Interviewer: What surface does the binder cover?

Designer: A mostly helical patch near the N-terminus of the target, the pentacotripeptide-repeat region of a PRORP domain-containing protein from Coluteocarpeae. Leucines, isoleucines and a tyrosine form a greasy centre, bordered by polar and charged residues.

Interviewer: The target sequence is: MVDCGVPPDIVTYNILLDCLCANGKIEKAMVIVEDLQKSEMDVDIITYNIIIQGMCRGGKVEEAWCLFCSLTLRGVKPDAIAYITMISGLCRRGRRREADKLCREMREDGIMPIGCMNNETLRDQDTSSSAEIIKAMNE

The starting design, a three-helix minibinder, is: PPVARELQKLLDTMPPEDRAIGEQIYRRAQNGQPPPPASEAERDRTAAIAEMMIEYLKKVMNQ

Folding the sequences together gives this model.
């Protein structure tokens, strides 16, 4: 759709980074993101969400949490997808207290879940705990 | 010429099996298709191709 640019944009890197994460190379993907940021490429929340999702999917919830907490220092504001991804990841690992804290932070930051959030995303995370938290935020 | 054409230049230098993998990475992402089930060895190979594509783009775009 927006591939009329001659130089590569962050969208192309995001595609390839998502492939790395899906194939278990999350640390390599993070190294590449750091290199892109040093090159003054416009790395944004979409790129970090790819890494956070990959970390959560790979069972590296603590690393995902550390990256999430560092986003402001990296010049990026977490969006609804970032919060929901982390909340779901924490719930899947039984870390309900941390998920609840994050839900409160999301509200305090004025970030509301997308009202038509896809059931695929929530049901893929399985547990009623994450669904309850996210549903309560929409109320 | 989209970025996909630039990446195709790299893919055209690869053996046919590797080229097919690289083409599928880009096409599946554009179509929102999940990757098919794969063995650990197949996942490692796919990741290696993706890394080569990233390094090529960085070289071509001075990044």
């Amino acid at each position: 759709m927006v591939d009329c640019g001659v130089p590569p944009d962050i969208v192309t890197y995001n595609i390839l980074l998502d492939c790395l994460c899906a194939n278990g190379k999350i640390e390599k993907a993070m190294v590449i993101v750091e290199d892109l940021q040093k090159s003054e490429m416009d790395v944004d929340i979409i790129t970090y969400n790819i890494i956070i999702q990959g970390m959560c999917r790979g069972g590296k919830v603590e690393e995902a949490w550390c990256l999430f907490c560092s986003l402001t220092l990296r010049g990026v504001k977490p969006d609804a997808i970032a919060y929901i991804t982390m909340i779901s990841g924490l719930c899947r690992r039984g870390r309900r207290r941390e998920a609840d804290k994050l839900c409160r932070e999301m509200r305090e930051d004025g970030i509301m879940p997308i009202g038509c959030m896809n059931n695929e995303t929530l049901r893929d995370q399985d547990t009623s705990s994450s669904a309850e938290i996210i549903k309560a935020m929409n109320e | 010429p989209p970025v996909a054409r630039e990446l195709q230049k790299l893919l055209d230098t690869m053996p046919p099996e590797d080229r097919a993998i690289g083409e599928q990475i880009y096409r599946r992402a554009q179509n929102g298709q999940p990757p098919p089930p794969a063995s650990e060895a197949e996942r490692d190979r796919t990741a290696a191709i993706a890394e080569m594509m990233i390094e090529y783009l960085k070289k071509v775009m001075n990044q």

How are the mutants judged?

Designer: Each is compared with the running best. The structures and the changes in binding all come from computation, and no measurement confirms them.

Interviewer: The first mutant makes the binder replacements Pro1→Ser, Val3→Ala and Pro15→Ser. What happens?

Designer: It is predicted to bind more tightly and becomes the running best. In helix 1, Val3 lay against target Pro8 and Thr12, while the smaller Ala3 meets Asp9 and Thr12, perhaps letting the helix settle closer. Loop positions 1 and 15 make no lasting contact before or after, though they may share the credit.

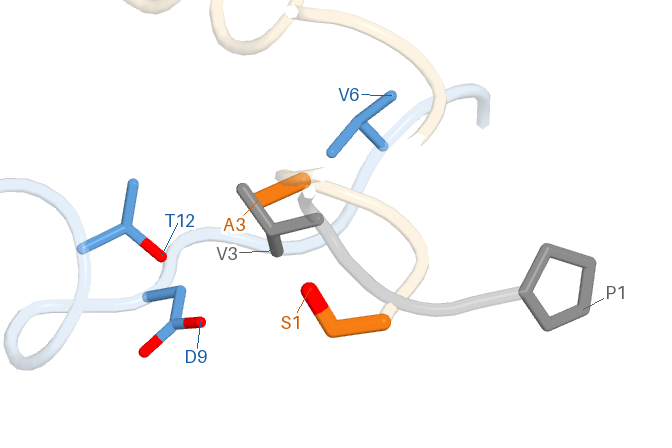
Val3→Ala and Pro1→Ser near target Val6, Asp9 and Thr12, with old side chains gray, new ones orange and target residues blue. In every panel, a dashed line is a polar contact in that particular model; the text goes by what most predictions agree on, which may be fewer bonds.

Interviewer: What about Ala3→Asp, Ala47→Leu and Leu57→Gln?

Designer: That mutant comes out far behind in the prediction, and the model cannot place it reliably. Asp3 would put a negative charge beside target Asp9. In helix 3, Leu47 adds bulk against target Lys25, and Gln57 makes a greasy contact with Thr12 and Tyr13 polar. Any of these could contribute.

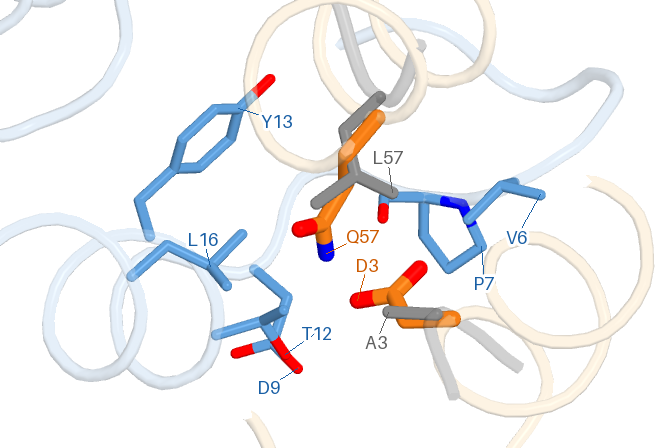
Leu57→Gln and Ala3→Asp on the earlier pose, near target Asp9, Thr12, Tyr13 and Leu16.

Interviewer: And Arg43→Phe, Ala50→Ser and Met61→Ile, all in helix 3?

Designer: They are predicted to be very harmful together, leaving no dependable pose. Arg43 rested on target Asn23, a polar partner for a phenyl ring. Ala50 sat against target Cys19 and Leu20, where a serine hydroxyl might be buried without a hydrogen bond. Met61 had no stable contact in the running best.

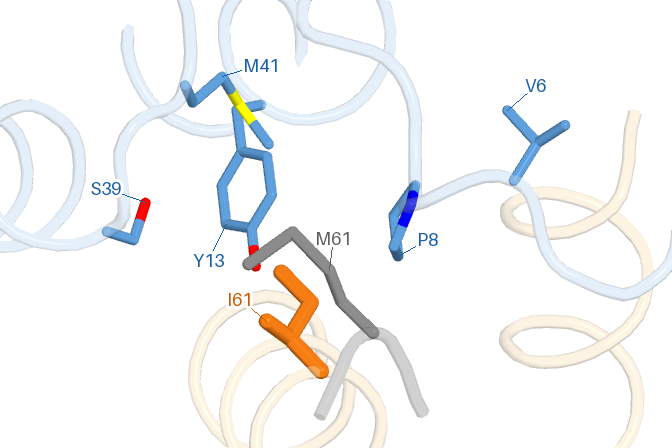
Met61→Ile near target Pro8, Tyr13 and Met41.

Interviewer: How do Gln30→Val, Ala47→Leu and Glu51→Ile fare?

Designer: By the model, this mutant is much less likely to bind, and its position is uncertain. Glu51 lay along target Leu20 and formed a salt bridge with Lys28, which isoleucine cannot do. Leu47 may again crowd target Lys25. Gln30, in helix 2, had no regular partner.

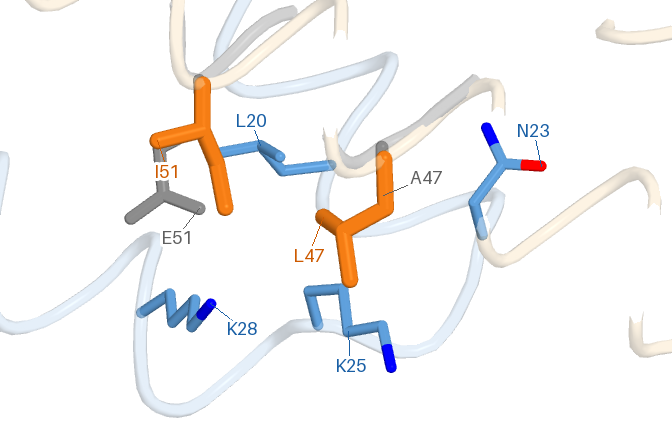
Ala47→Leu and Glu51→Ile on the earlier pose, near target Leu20, Lys25 and Lys28.

Interviewer: Take Ile54→Gln, Val60→Ile and Gln63→Leu.

Designer: The prediction is for much weaker binding. Ile54 sat among target Tyr13, Leu16, Leu20 and Ile32, whereas Gln54 reaches only the leucines. Ile60 and Leu63, at previously idle positions, merely graze the target. The binder shifts, gaining contacts at its N-terminal end but losing its hold on target Asn23 through Arg43 and on Lys25 through Asp44 and Ala47. A polar amide probably anchors poorly in that greasy centre.

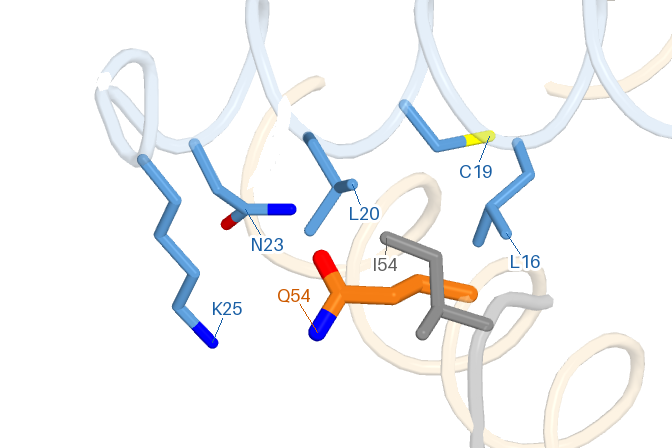
Ile54→Gln, with the old binder laid onto the new pose, near target Leu16, Cys19 and Leu20.

Interviewer: What of Ala29→Met, Ile54→Met and Val60→Ile?

Designer: These come out well behind in the prediction, with no trustworthy placement. Methionine keeps position 54 hydrophobic but is longer and more flexible, so shape may matter too. However, Met29 also adds bulk where the small Ala29 of helix 2 met target Ile15.

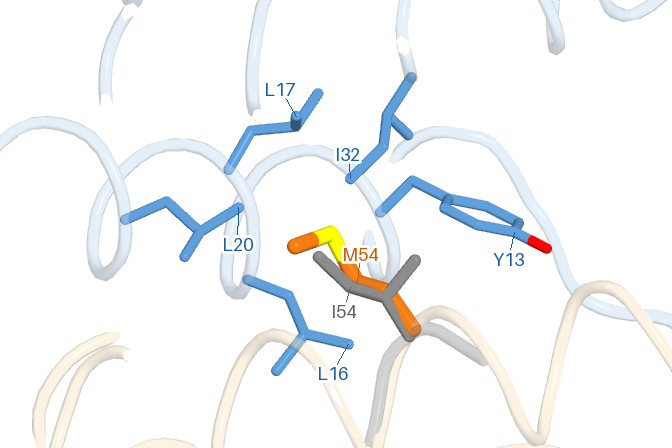
Ile54→Met near target Tyr13, Leu16, Leu20 and Ile32.

Interviewer: Suppose the replacements are Leu7→Arg, Tyr26→Leu and Gln30→Leu.

Designer: The set is predicted to be strongly harmful, and no clear pose emerges. Leu7 in helix 1 brushed target Thr12 and Leu16, so arginine brings charge to a largely nonpolar spot. Tyr26 in helix 2 covered target Thr12 and Ile15, which leucine may do less well without a ring.

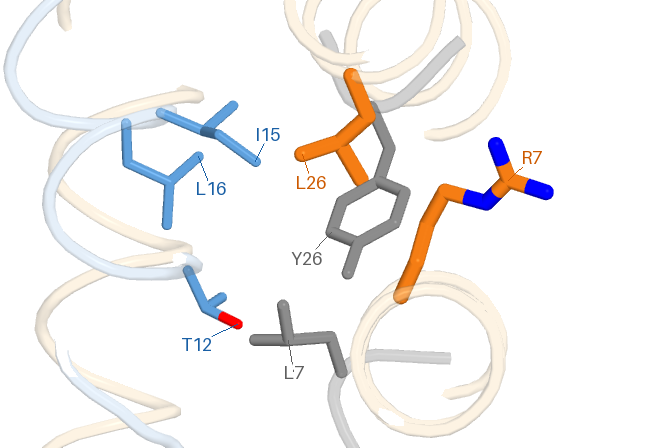
Tyr26→Leu and Leu7→Arg near target Thr12, Ile15 and Leu16.

Interviewer: How about Ala3→Val, Ala29→Ile and Thr46→Ile?

Designer: This mutant is predicted to bind far more weakly. Val3 touches target Pro8 instead of Asp9 and Thr12. Ile29 retains target Ile15, but Ile46 only skims Cys19 and Asn23, where Thr46 sat firmly against Asn23. Binder Arg28 gains a salt bridge to target Asp18, yet the larger side chains seem to spoil the fit overall.

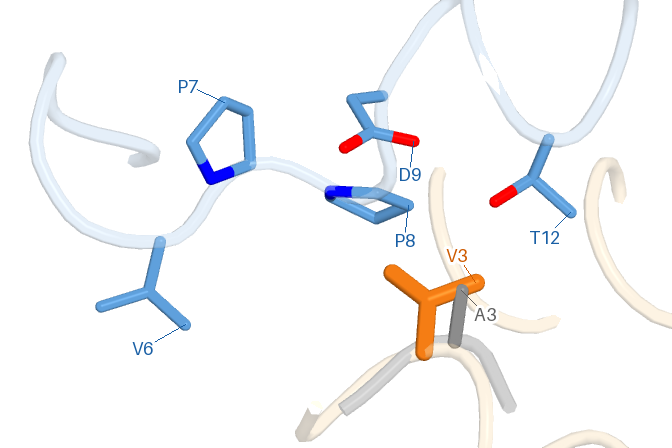
Ala3→Val near target Pro8, Asp9 and Thr12.

Interviewer: What do Leu7→Met, Gln30→Trp and Val60→Ile give?

Designer: A mutant that comes out behind in the prediction. Met7 reaches target Met1 in place of the light touch on Thr12 and Leu16, and binder Ala3 loses Thr12, which suggests helix 1 is less well seated. Trp30 and Ile60 find no lasting partner, so their extra hydrophobic surface adds no contact.

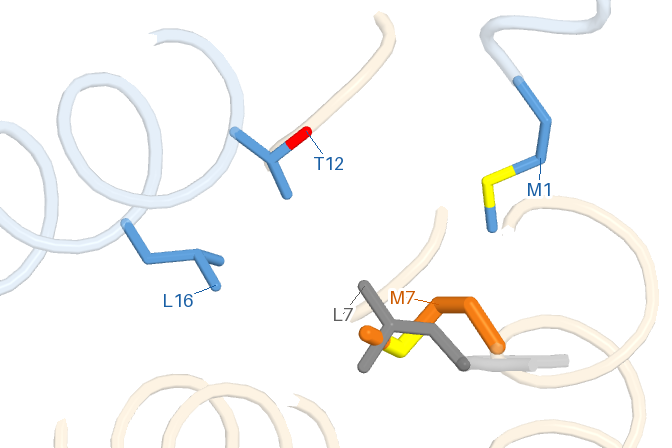
Leu7→Met near target Met1, Thr12 and Leu16.

Interviewer: And Leu7→Met with Gly32→Ile and Glu51→Asp?

Designer: The model rates it far less likely to bind and cannot settle on a pose. Aspartate keeps the charge of Glu51 but is a carbon shorter, perhaps too short to lie along target Leu20 and pair with Lys28. Ile32 also removes the flexibility of a loop glycine that grazed target Ala131.

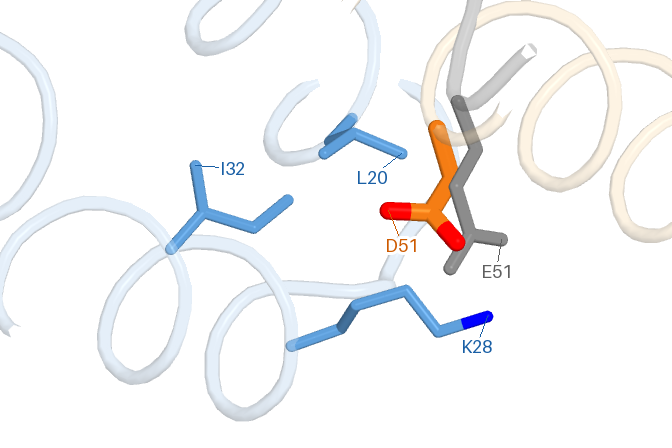
Glu51→Asp near target Leu20, Lys28 and Ile32.

Interviewer: What is the effect of Glu6→Gln, Gln30→His and Gly32→Lys?

Designer: They are predicted to be harmless but no help, so the running best stays. Positions 6 and 30 have no steady partner either way. Lys32 gives up the faint contact with target Ala131, and binder Glu51 no longer leans against target Lys28. These peripheral positions apparently tolerate polar replacements.

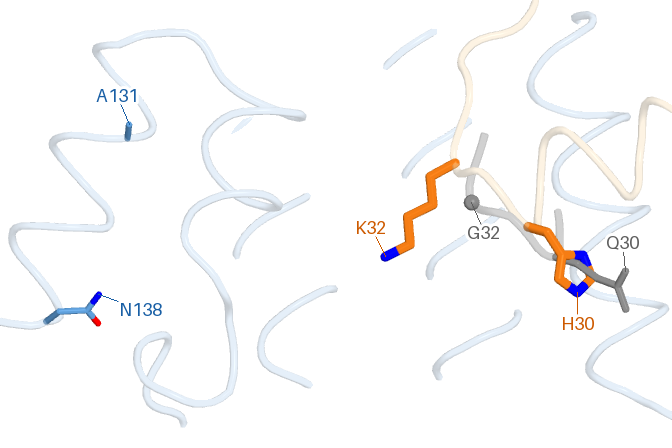
Gly32→Lys and Gln30→His near target Ala131 and Asn138.

Interviewer: Consider Ala3→Arg, Glu6→Gln and Ile54→Leu.

Designer: That combination is predicted to bind more weakly. Arg3 keeps target Asp9 and Thr12 and adds a salt bridge to Asp9, Leu54 touches the same residues as Ile54, and Gln6 stays clear. Binder Lys58 does stop resting on target Tyr13, but the contacts don't really explain the decline.

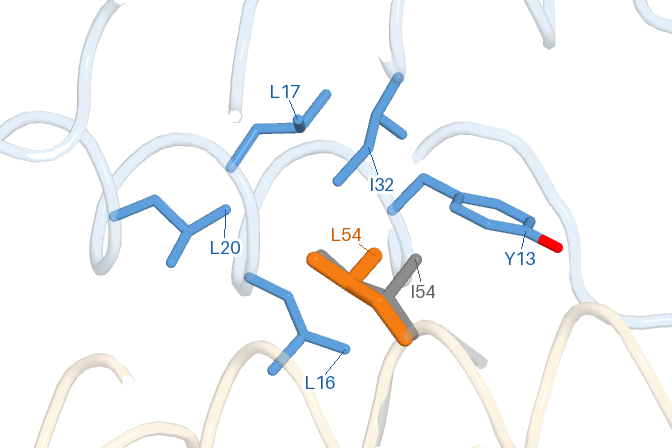
Ile54→Leu near target Tyr13, Leu16, Leu20 and Ile32.

Interviewer: Where do Gly32→Tyr, Arg43→Gln and Val60→Asp land?

Designer: Far behind in the prediction. Tyr32 spreads over target Ala131, Ile134 and Lys135, Gln43 keeps Asn23, and Asp60 has no stable partner. Further contacts appear with target Pro8, Ala22 and Met41. The loss is unexplained, and it shows that touching more of the target need not improve a design.

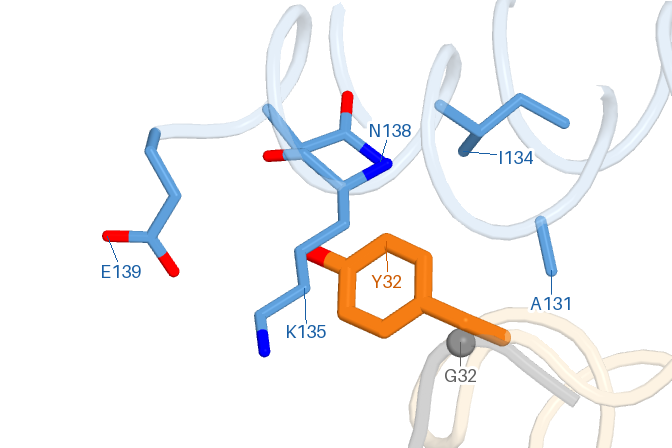
Gly32→Tyr near target Ala131, Ile134 and Lys135.

Interviewer: What follows from Glu6→Tyr, Ala47→Thr and Glu51→Ser?

Designer: Binding is predicted to be much weaker, and the pose is unreliable. Ser51 cannot form the salt bridge with target Lys28 and has little chain to lay on Leu20. Thr47 puts a branched side chain, less suited to a helix than alanine, beside target Lys25. Glu6 had no contact to lose.

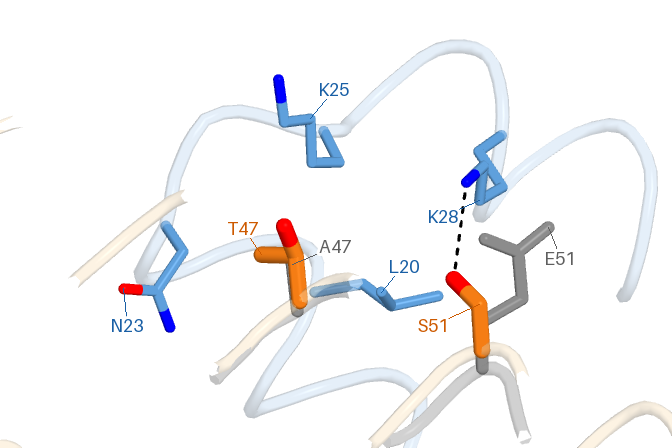
Ala47→Thr and Glu51→Ser on the earlier pose, near target Leu20, Lys25 and Lys28.

Interviewer: And Leu7→Ile, Ile54→Glu and Lys58→Pro?

Designer: The predicted harm is large, with no convincing placement. Glu54 would bury a charge in the hydrophobic centre. Lys58 lay against target Tyr13, hydrogen-bonded to it through backbone and formed a salt bridge with Asp35. Proline has no charge and probably disrupts helix 3 as well.

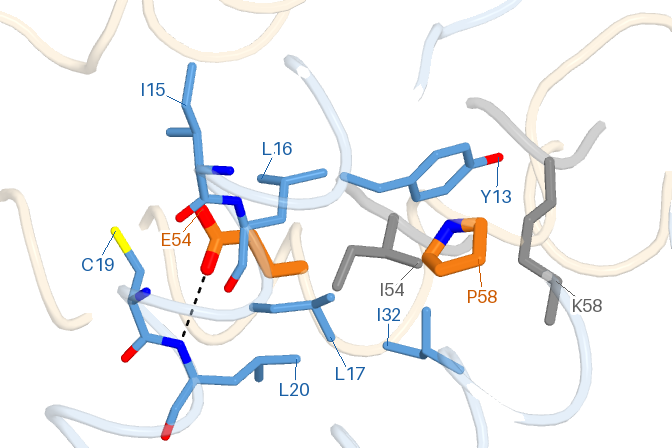
Ile54→Glu and Lys58→Pro near target Tyr13, Leu16, Leu20 and Ile32.

Interviewer: How does the model treat Ala29→Ile, Asp44→Asn and Ala47→Glu?

Designer: As much less likely to bind. The binder adopts a different pose, with Ile29 touching target Asn14 and Asp18 besides Ile15. Neutral Asn44 loses the salt bridge to target Lys25, and Glu47 hydrogen-bonds to Asn23 instead of resting on Lys25. That lysine may help hold helix 3 in register.

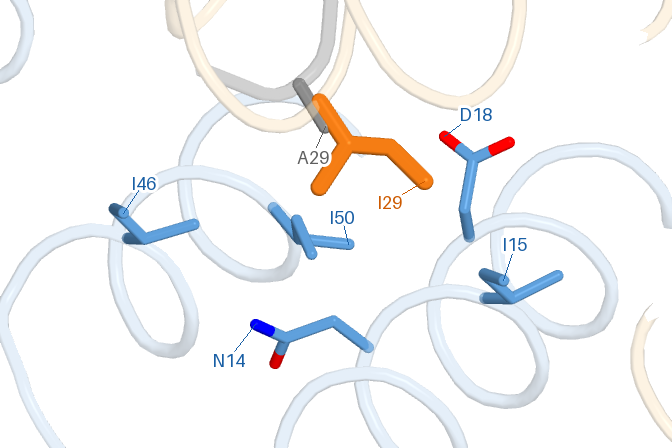
Ala29→Ile, with the old binder laid onto the new pose, near target Asn14, Ile15 and Asp18.

Interviewer: What about Ala29→Ile, Glu51→Ile and Met53→Ile?

Designer: The mutant falls far behind in the prediction, and its pose is in doubt. Ile29 enlarges the side chain facing target Ile15, Ile51 cannot pair with Lys28, and Ile53 is shorter and stiffer than the methionine that lay on Leu16. Their separate effects are unknown.

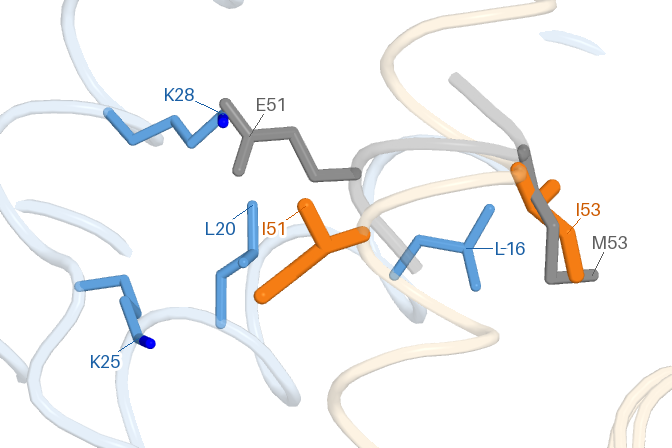
Glu51→Ile and Met53→Ile near target Leu16, Leu20 and Lys28.

Interviewer: And Tyr26→Phe, Arg43→Ser and Asp44→Glu?

Designer: These are predicted to be helpful, and the mutant becomes the running best. Phe26 keeps the ring on target Thr12 and Ile15, sheds the hydroxyl and also reaches Leu16. Ser43 hydrogen-bonds to target Asn23, where arginine only rested, and Glu44 preserves the salt bridge with Lys25. Binder Leu57 loses target Thr12. Better-matched chemistry plausibly explains the gain, though no single replacement can claim it.

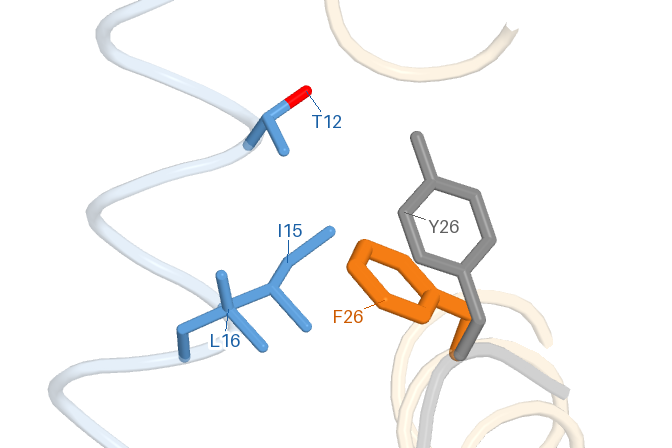
Tyr26→Phe near target Thr12, Ile15 and Leu16.

Interviewer: Which design is best overall?

Designer: That last mutant, which carries Pro1→Ser, Val3→Ala, Pro15→Ser, Tyr26→Phe, Arg43→Ser and Asp44→Glu. It is predicted to bind more tightly than the start, and the model is confident of its interface.

Its sequence is: SPAARELQKLLDTMSPEDRAIGEQIFRRAQNGQPPPPASEAESERTAAIAEMMIEYLKKVMNQ

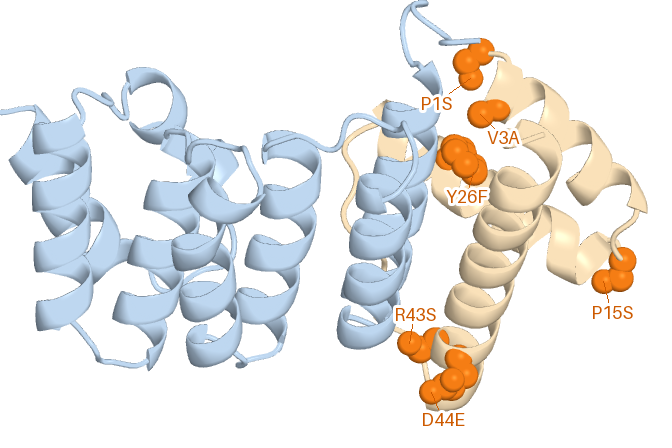
The final complex, with the target pale blue, the binder pale orange and side chains that differ from the start as orange spheres.

Interviewer: So what does this target want from a binder?

Designer: Every mutant combines replacements, so lessons about single positions are inferences. The predictions favor a hydrophobic centre, with binder Ile54 among target Tyr13, Leu16, Leu20 and Ile32, flanked by Met53 and Leu57. From helix 2, Phe26 covers target Thr12, Ile15 and Leu16, and Ile25 meets Cys19. They also favor small alanines at binder positions 3, 29, 47 and 50, where the helices seem to approach closely.

Around the rim, they favor complementary partners: binder Glu44 for target Lys25, Glu51 for Lys28, Lys58 for Asp35, and the small polar Ser43 and Thr46 for Asn23. They disfavor polar residues at position 54, bulk at the alanine sites, shortening or neutralizing Glu51, proline within helix 3, and large hydrophobic side chains added at the periphery.